# Editing a nanobody against acylphosphatase

The target is acylphosphatase: MRDEGTRRVRVLVSGQVQGVFFRATCAHEAEDAGVSGWVRNRSDGRVEAVFEGRPPAVAHMVAWMRHGPPEARVDAVAVSEEPAVEEPAAEAAPGGRSPSRPGTRAASEPAAGAHGFVVLR

The starting nanobody, numbered sequentially along its chain rather than by an antibody scheme: EVQLVESGGGLVQPGGSLRLSCTASGMTDGDNAMGWYRQAPGNQRELAATINNVGSIKYADSVKGRFTISRDKNTVYLQMNSLKPEDTAVYYCHLRLEDDSGWIYEYWGQGTQVTVSS

Computed backbone of the complex, before any changes:
């Protein structure tokens, strides 16, 4: 069974996951993987993210969320599938981004087609 | 621009106490961790203590129970009790900071000498 278009997931991680650069590092990984969506800190201490993109790229992000950045301790991960809201397009496909910079940079504005990865504050 | 201002070093006898402080100016609202690394002559710089913006604390094993890190907004304090000659080092304030654009930067103070000697 194959949906070659777009996969969307919501991921909640628990543990020592805030204050450890989880959001910034997550955005770097998402940009590198060509995944759209967002990441935020929740008031209950968890980190919440939505990833949307090609199924292998989304799977990479889910796997990454199980470990997070080096200073995080991820105690639990909850993954929920959601209906996709983006149409697959070439400019949304992975491979258009290369994180060669020394720091992590959140997507600050959408490209044409209005989709990128955003750190929510 | 981010600047770190350190104070509180000095000369103290074994068993004595010192309190270091470090104030960061120019900080943004992203994730951050502040604290101290120390470097004795001939050694590599090593972690002493850190505290992040949600209050999570880490200590080196060599200072646990003797050093206490605390934080008030952009100022971090290191209370050093029961000082030993092996605590003699230059103590550097350290800040790791996510800026508004999501870039992660590290900043270092100029260092303050702590000398524990009879």
């Amino acid at each position: 069974m194959r949906d070659e278009g777009t996969r969307r997931v919501r991921v909640l991680v628990s543990g020592q996951v805030q204050g450890v650069f989880f959001r910034a590092t997550c955005a770097h990984e998402a940009e590198d993987a060509g995944v759209s969506g967002w990441v935020r800190n929740r008031s209950d201490g968890r980190v919440e993210a939505v990833f949307e993109g090609r199924p292998p790229a989304v799977a990479h992000m889910v796997a990454w969320m199980r470990h997070g950045p080096p200073e995080a301790r991820v105690d639990a991960v909850a993954v929920s599938e959601e209906p996709a809201v983006e149409e697959p397009a070439a400019e949304a496909a992975p491979g258009g981004r290369s994180p060669s910079r020394p720091g992590t940079r959140a997507a600050s504005e959408p490209a044409a087609g209005a989709h990128g990865f955003v750190v929510l504050r | 621009e981010v600047q770190l201002v350190e104070s509180g070093g000095g000369l103290v006898q074994p068993g004595g106490s010192l309190r270091l402080s470090c104030t960061a100016s120019g900080m943004t609202d992203g994730d951050n961790a502040m604290g101290w690394y120390r470097q004795a002559p001939g050694n590599q710089r090593e972690l002493a203590a850190t505290i992040n913006n949600v209050g999570s604390i880490k200590y080196a094993d060599s200072v646990k129970g003797r050093f206490t890190i605390s934080r008030d907004k952009n100022t971090v304090y290191l209370q050093m009790n029961s000082l030993k000659p092996e605590d003699t080092a230059v103590y550097y304030c350290h800040l790791r900071l996510e800026d508004d654009s999501g870039w992660i930067y590290e900043y270092w103070g100029q260092g303050t000498q702590v000398t524990v000697s009879s």

All structures and effects on binding described here come from computation, and none has been measured.

## CDR1 and the target segment from G19 to R23

The first step is D31I/G102L. In the nanobody's CDR1, D31 rests against target G19 and F21, hydrogen bonds to the F21 backbone and forms a salt bridge with target R23. G102, in CDR3, only grazes target A24 and R121. Predicted binding is greatly reduced, and the starting sequence remains the working design. The model cannot place the variant with confidence. Isoleucine can supply neither the charge nor the side-chain hydrogen bonding of aspartate, which is a plausible cause, but the two edits cannot be separated here.

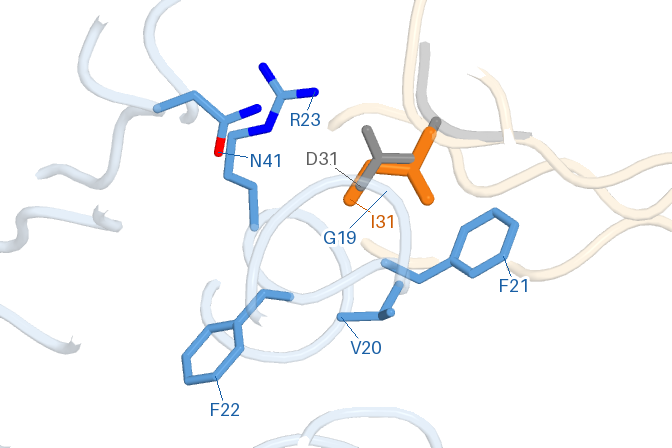
D31I laid onto the earlier pose, with the old side chain in gray, the new one in orange and target residues, including G19, F21 and R23, in blue. Each close-up shows one of several predicted models, with close polar atoms joined by dashes; only those that persist from model to model count as bonds in the text.

D31Y, made alone, puts an aromatic ring in place of the carboxylate that meets target R23 and the F21 backbone. By the model, this variant is far less likely to bind. No reliable pose emerges. Tyrosine can hydrogen bond, but it is neutral and much larger, so it probably cannot reproduce the polar contacts of aspartate.

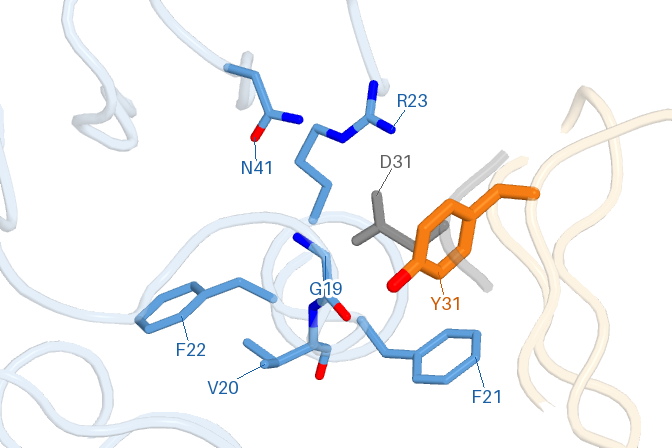
D31Y beside target residues G19 through R23 and N41.

D31E keeps the negative charge that pairs with target R23 and lengthens the side chain by one methylene. Predicted binding is reduced, though less severely than with tyrosine. The pose is again uncertain. Charge alone appears insufficient: the carboxylate may need the short reach of aspartate to meet both the target backbone and the arginine.

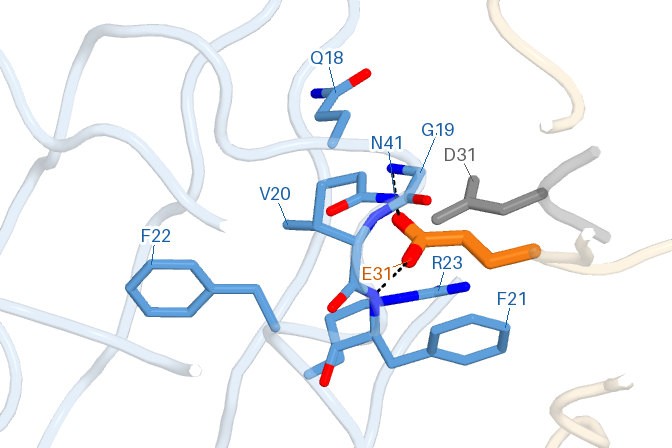
D31E with target residues Q18 through R23 and N41.

## CDR1 and CDR2 around target Q18 and G19

D31E/V54I combines the longer acid at the R23 contact with an edit in CDR2, where V54 lies against target Q18. The pair is predicted to destabilize the complex strongly, and it yields no dependable pose. Because it fares worse than D31E alone, V54I seems to add a cost in this background, although there are no contacts to show why.

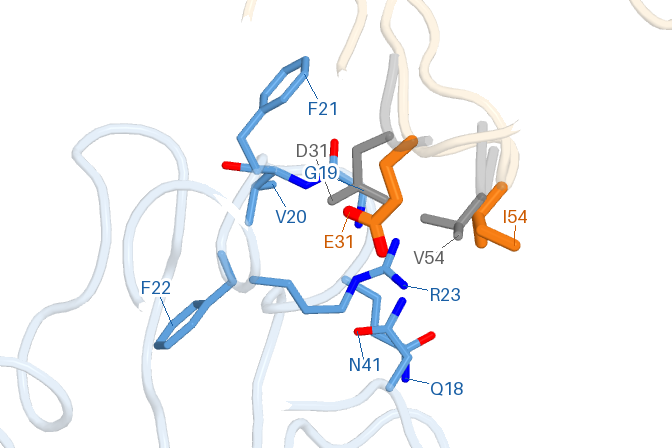
D31E/V54I laid onto the earlier pose, near target Q18, G19, F21 and R23.

The next step is N52Y/S101Q. Binder N52 touches target G19 and hydrogen bonds to its backbone, while S101 in CDR3 just brushes target R105. Predicted binding is essentially unchanged, and the edits are not kept. Y52 now lies against target F21 and E71, and Q101 makes only a glancing contact with target V119. Elsewhere, binder D31 gains a hydrogen bond to the target V20 backbone and binder K58 reaches E71, while V54 leaves target Q18. The gains may simply offset the losses.

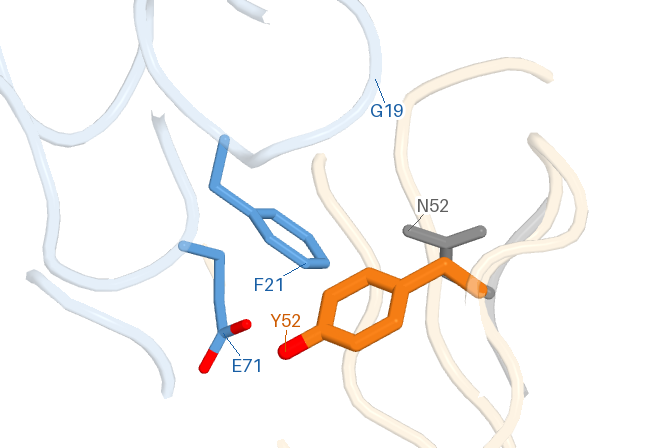
N52Y with target G19, F21 and E71, the old binder laid onto the new pose.

D31S exchanges the aspartate at target G19, F21 and R23 for a small, neutral, polar residue. There is a large reduction in predicted binding, and the model finds no convincing placement. Serine is unlikely to clash, so the result suggests that the carboxylate itself matters and a hydroxyl cannot stand in for it.

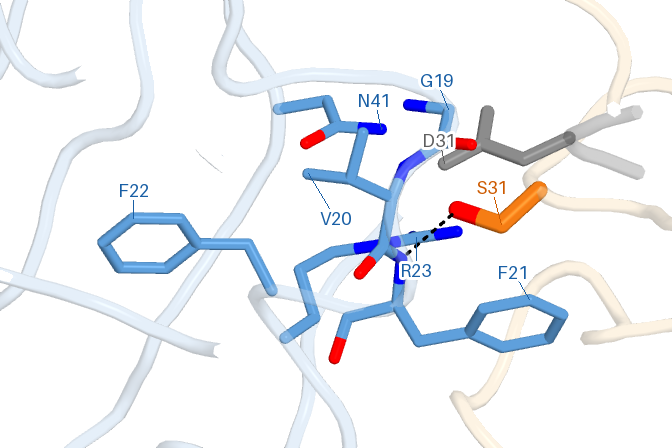
D31S next to target G19, V20, F21 and R23.

## Around target F21, E71 and Q18

R96K edits a CDR3 arginine that sits against target F21 and forms a salt bridge with target E71. Predicted binding is improved, and R96K enters the working design. K96 makes the same kinds of contact with the same partners, so the contacts do not explain the gain. The slimmer lysine may fit more easily beside the ring.

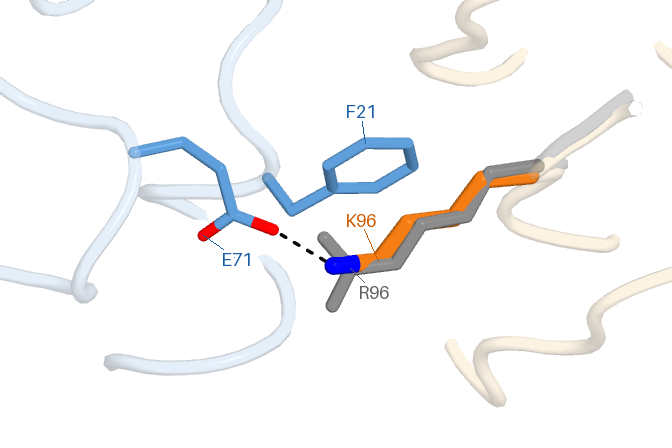
R96K with target F21 and E71.

V54M/I104F enlarges two hydrophobic binder residues. In the working design, V54 touches target Q18 and G19, and I104 in CDR3 lies against target F21 and A24. The model makes this variant much less likely to bind and cannot settle on a pose. A rigid ring at 104 might crowd F21, or flexible methionine might suit position 54 poorly; either edit could be responsible.

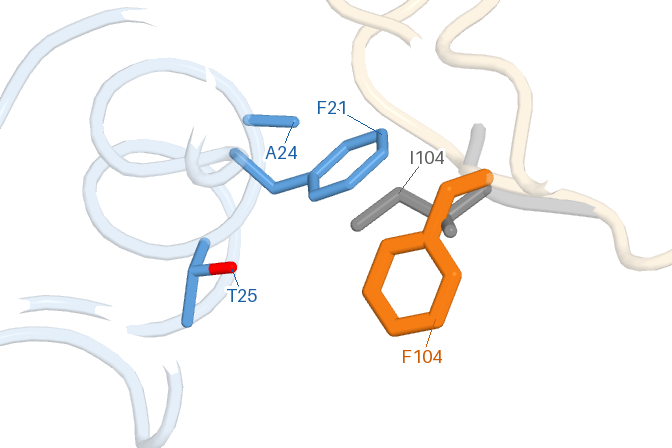
I104F laid onto the earlier pose, near target F21, A24 and T25.

D31L replaces the aspartate that bonds to target R23 and the F21 backbone with a nonpolar side chain of similar shape. The edit is predicted to destabilize the complex. L31 still touches target G19 and F21, but the hydrogen bond and salt bridge are gone and the nanobody shifts. Binder A33 now meets F21, S56 hydrogen bonds to target Q16 and K58 to the target P70 backbone, while binder N52 and V54 no longer rest on G19. The new contacts apparently do not repay the loss of the polar anchor.

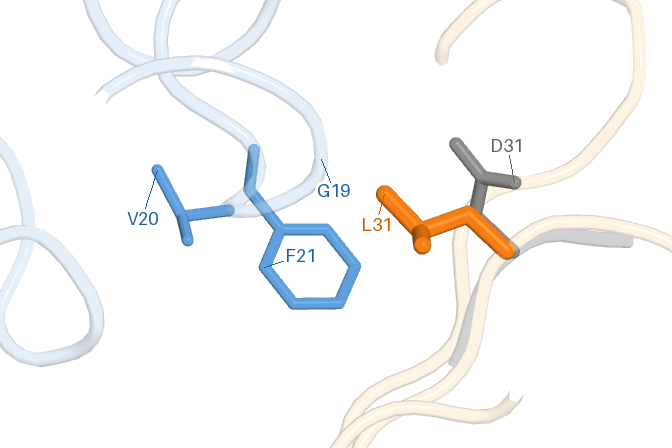
D31L with target G19, V20 and F21, the old binder laid onto the new pose.

V54Y places an aromatic side chain where valine touches target Q18 and G19. Predicted binding is reduced. Y54 keeps both contacts and adds a hydrogen bond to target N41, so the contacts alone do not account for the result. One possibility is that accommodating the ring and stripping water from its hydroxyl cost more than the new bond returns.

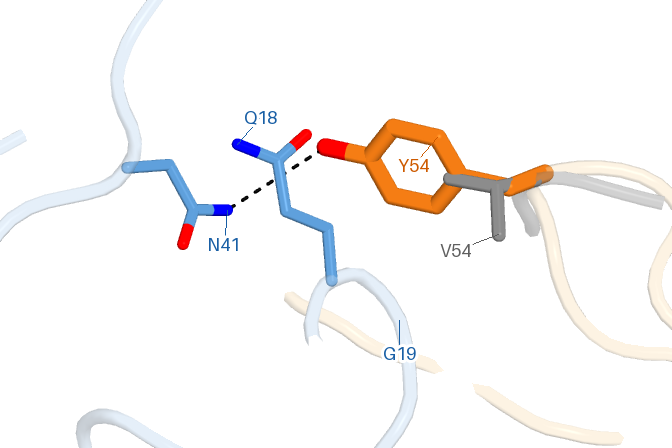
V54Y with target Q18, G19 and N41, the old binder laid onto the new pose.

N52R/K96F alters both the asparagine that bonds to the target G19 backbone and the lysine that touches target F21 and pairs with E71. The predicted complex is strongly destabilized, with no trustworthy pose. Phenylalanine cannot form the salt bridge, and a positive charge at 52 evidently does not rescue the variant. The share of each edit is unknown.

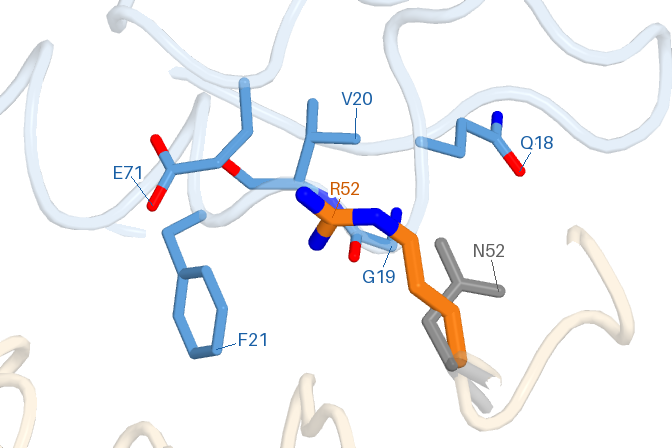
N52R laid onto the earlier pose, among target Q18, G19, V20, F21 and E71.

K96G removes the side chain that meets target F21 and E71 and changes nothing else. Binding becomes far less likely by the model, which cannot place the nanobody reliably. The loss of both packing and charge is the likely reason, and glycine may also loosen the base of CDR3. The working design still carries only R96K.

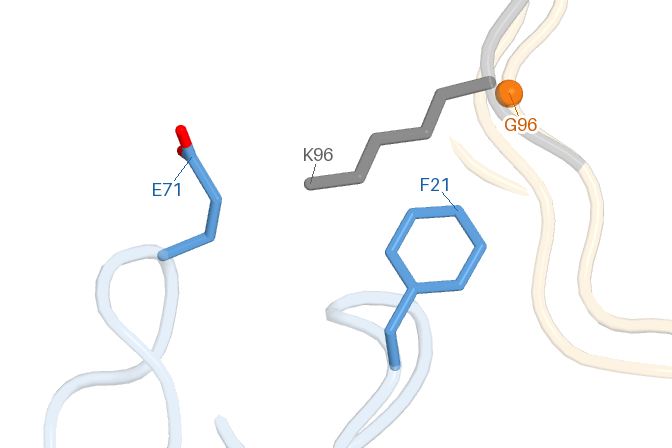
K96G beside target F21 and E71.

## CDR3 at target A24, CDR1 at target F21

N32S/G102F edits two binder residues on the margin of the interface. N32 makes faint contact with target G19 and F21, as G102 does with target A24. The step improves predicted binding, and both edits are carried forward. S32 remains marginal, whereas F102 settles against target A24 and V119 and hydrogen bonds through its own backbone to target H28. Covering this nonpolar patch is a reasonable explanation, though neither edit is tested alone.

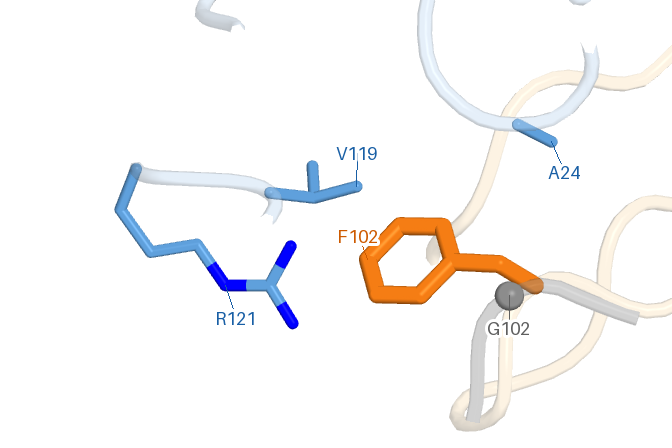
G102F with target A24, V119 and R121.

S32P puts proline in place of the serine that skims target G19 and F21. The variant is less likely to bind, by the model, so S32 stays. P32 has no stable contact with the target, and the pose moves. Binder A33 gains contact with target F21, T50 with target E71 and K58 with the target P70 backbone, but D31 loses its contact with G19 and its hydrogen bonds to the target backbone at V20 and F21. Proline probably constrains CDR1 in a way that pulls the neighboring aspartate out of position.

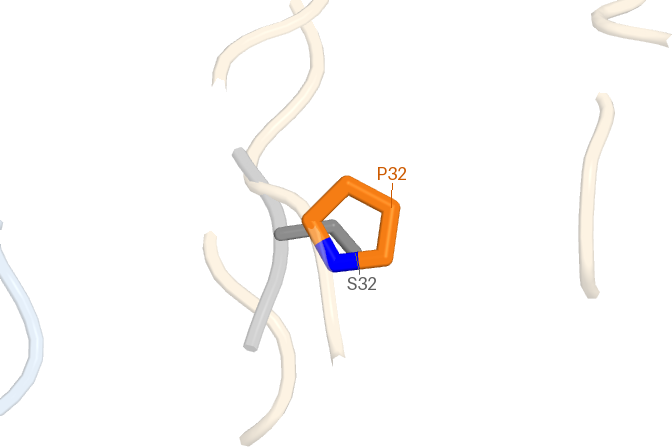
S32P, the old binder laid onto the new pose, with no target residue close enough to be drawn.

A33I enlarges a CDR1 alanine that only just reaches target F21. This is predicted to stabilize the complex, and the edit joins the working design. I33 presses against target F21 and E71. The pose shifts, giving binder N52 a hydrogen bond to the target Q18 backbone, while V54 loses contact with target G19 and I104 with target A24. The branched side chain likely fills space beside the F21 ring that alanine leaves empty.

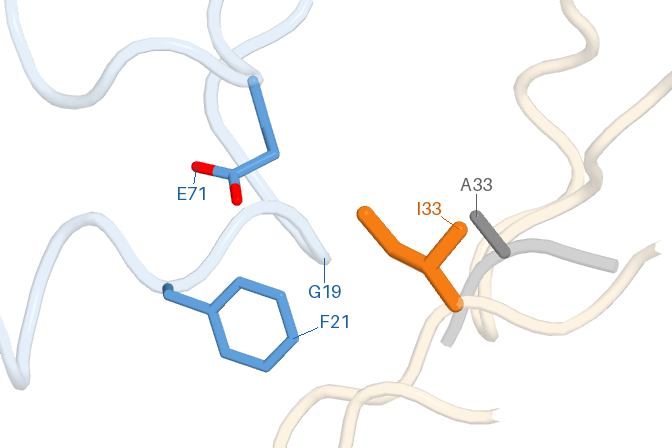
A33I with target G19, F21 and E71.

## CDR2 along target Q16 and Q18

In V54L/S56E, the old valine lies against target Q18 and the old serine lightly touches target Q16. Predicted binding is improved, and the working design takes both edits. L54 spans target Q18 and G19, and E56 lies along Q16 without a modelled salt bridge. Binder N52 gives up its hydrogen bond to the Q18 backbone. The longer side chains may cover this edge of the site better, but the gain cannot be assigned to either one.

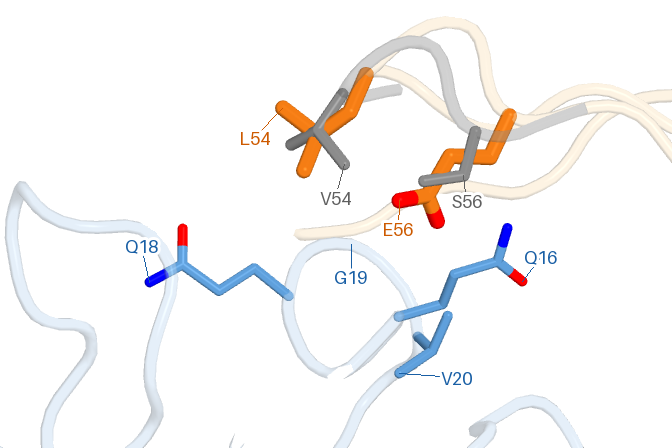
V54L/S56E with target Q16, Q18, G19 and V20.

## The flanks of target F21

E98F edits a CDR3 glutamate that touches target F21 and A24. Its salt bridge, made with target R121 in the starting design, is with target R23 in the working design. Predicted binding is sharply reduced. F98 keeps the contacts with F21 and A24 but cannot pair with the arginine, which suggests that charge is worth more here than added hydrophobic surface.

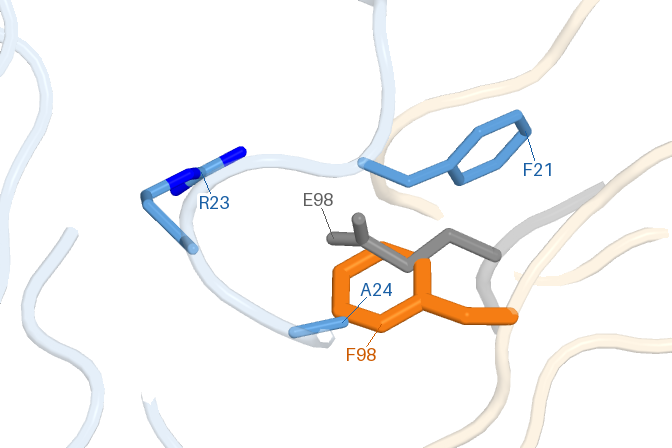
E98F with target F21, R23 and A24.

I33L/W103Y changes the isoleucine that meets target F21 and E71, along with a CDR3 tryptophan that now has only slight contact with target P102. Predicted binding stays about the same, and the working design is retained. L33 touches F21 but no longer E71, and Y103 grazes target H28. Unless the edits offset each other, position 33 accepts either branched side chain and position 103 either ring.

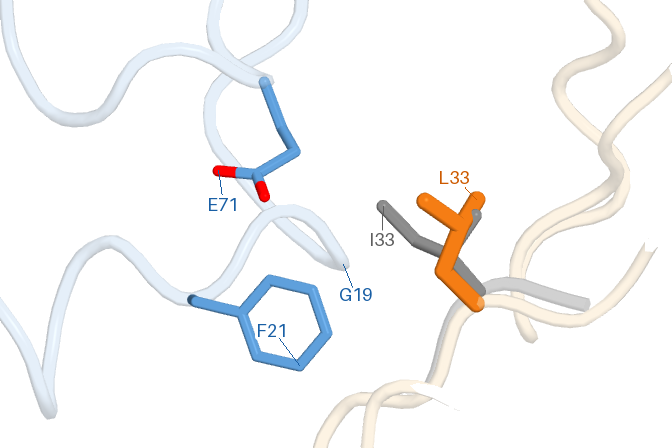
I33L with target G19, F21 and E71.

## The whole interface

The best design carries N32S/A33I/V54L/S56E/R96K/G102F. Its predicted binding is greatly improved over the start, and its interface is modelled with confidence.

Its sequence: EVQLVESGGGLVQPGGSLRLSCTASGMTDGDSIMGWYRQAPGNQRELAATINNLGEIKYADSVKGRFTISRDKNTVYLQMNSLKPEDTAVYYCHLKLEDDSFWIYEYWGQGTQVTVSS

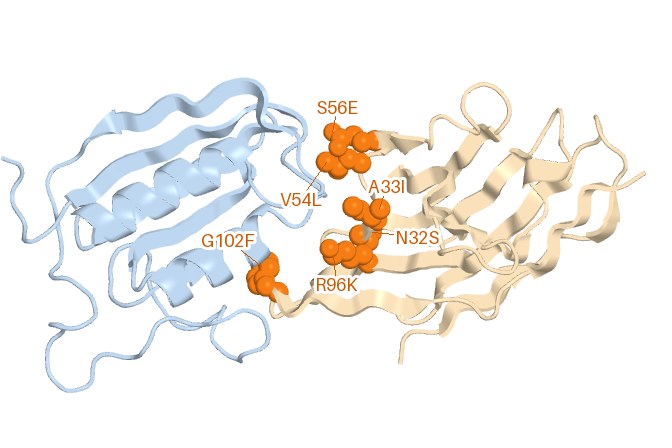
The whole final complex, with the target in pale blue, the binder in pale orange and the side chains that differ from the start as orange spheres.

The predictions favor a binder that surrounds target F21 and pairs with the charged residues on either side of it. Binder D31, I33, K96, E98 and I104 all touch that phenylalanine. Aspartate is preferred at 31 over every replacement tried, probably because it reaches both target R23 and the backbone of V20 and F21. Position 98 also favors an acid facing R23, while 96 favors a positive charge facing target E71, with lysine ahead of arginine. At 33, a branched hydrophobic side chain does better than alanine.

Around this core, the favored design keeps binder N52 bonded to the target G19 backbone, lays L54 and E56 along target Q16, Q18 and G19, and sets F102 against target A24, V119 and R121. Support for L54, E56 and F102 comes only from paired edits. The predictions argue against removing the charges at 31, 96 or 98, against proline at 32 and against tyrosine at 54. They also disfavor V54M together with I104F. Added packing tends to improve predicted binding only where the charged anchors stay in place.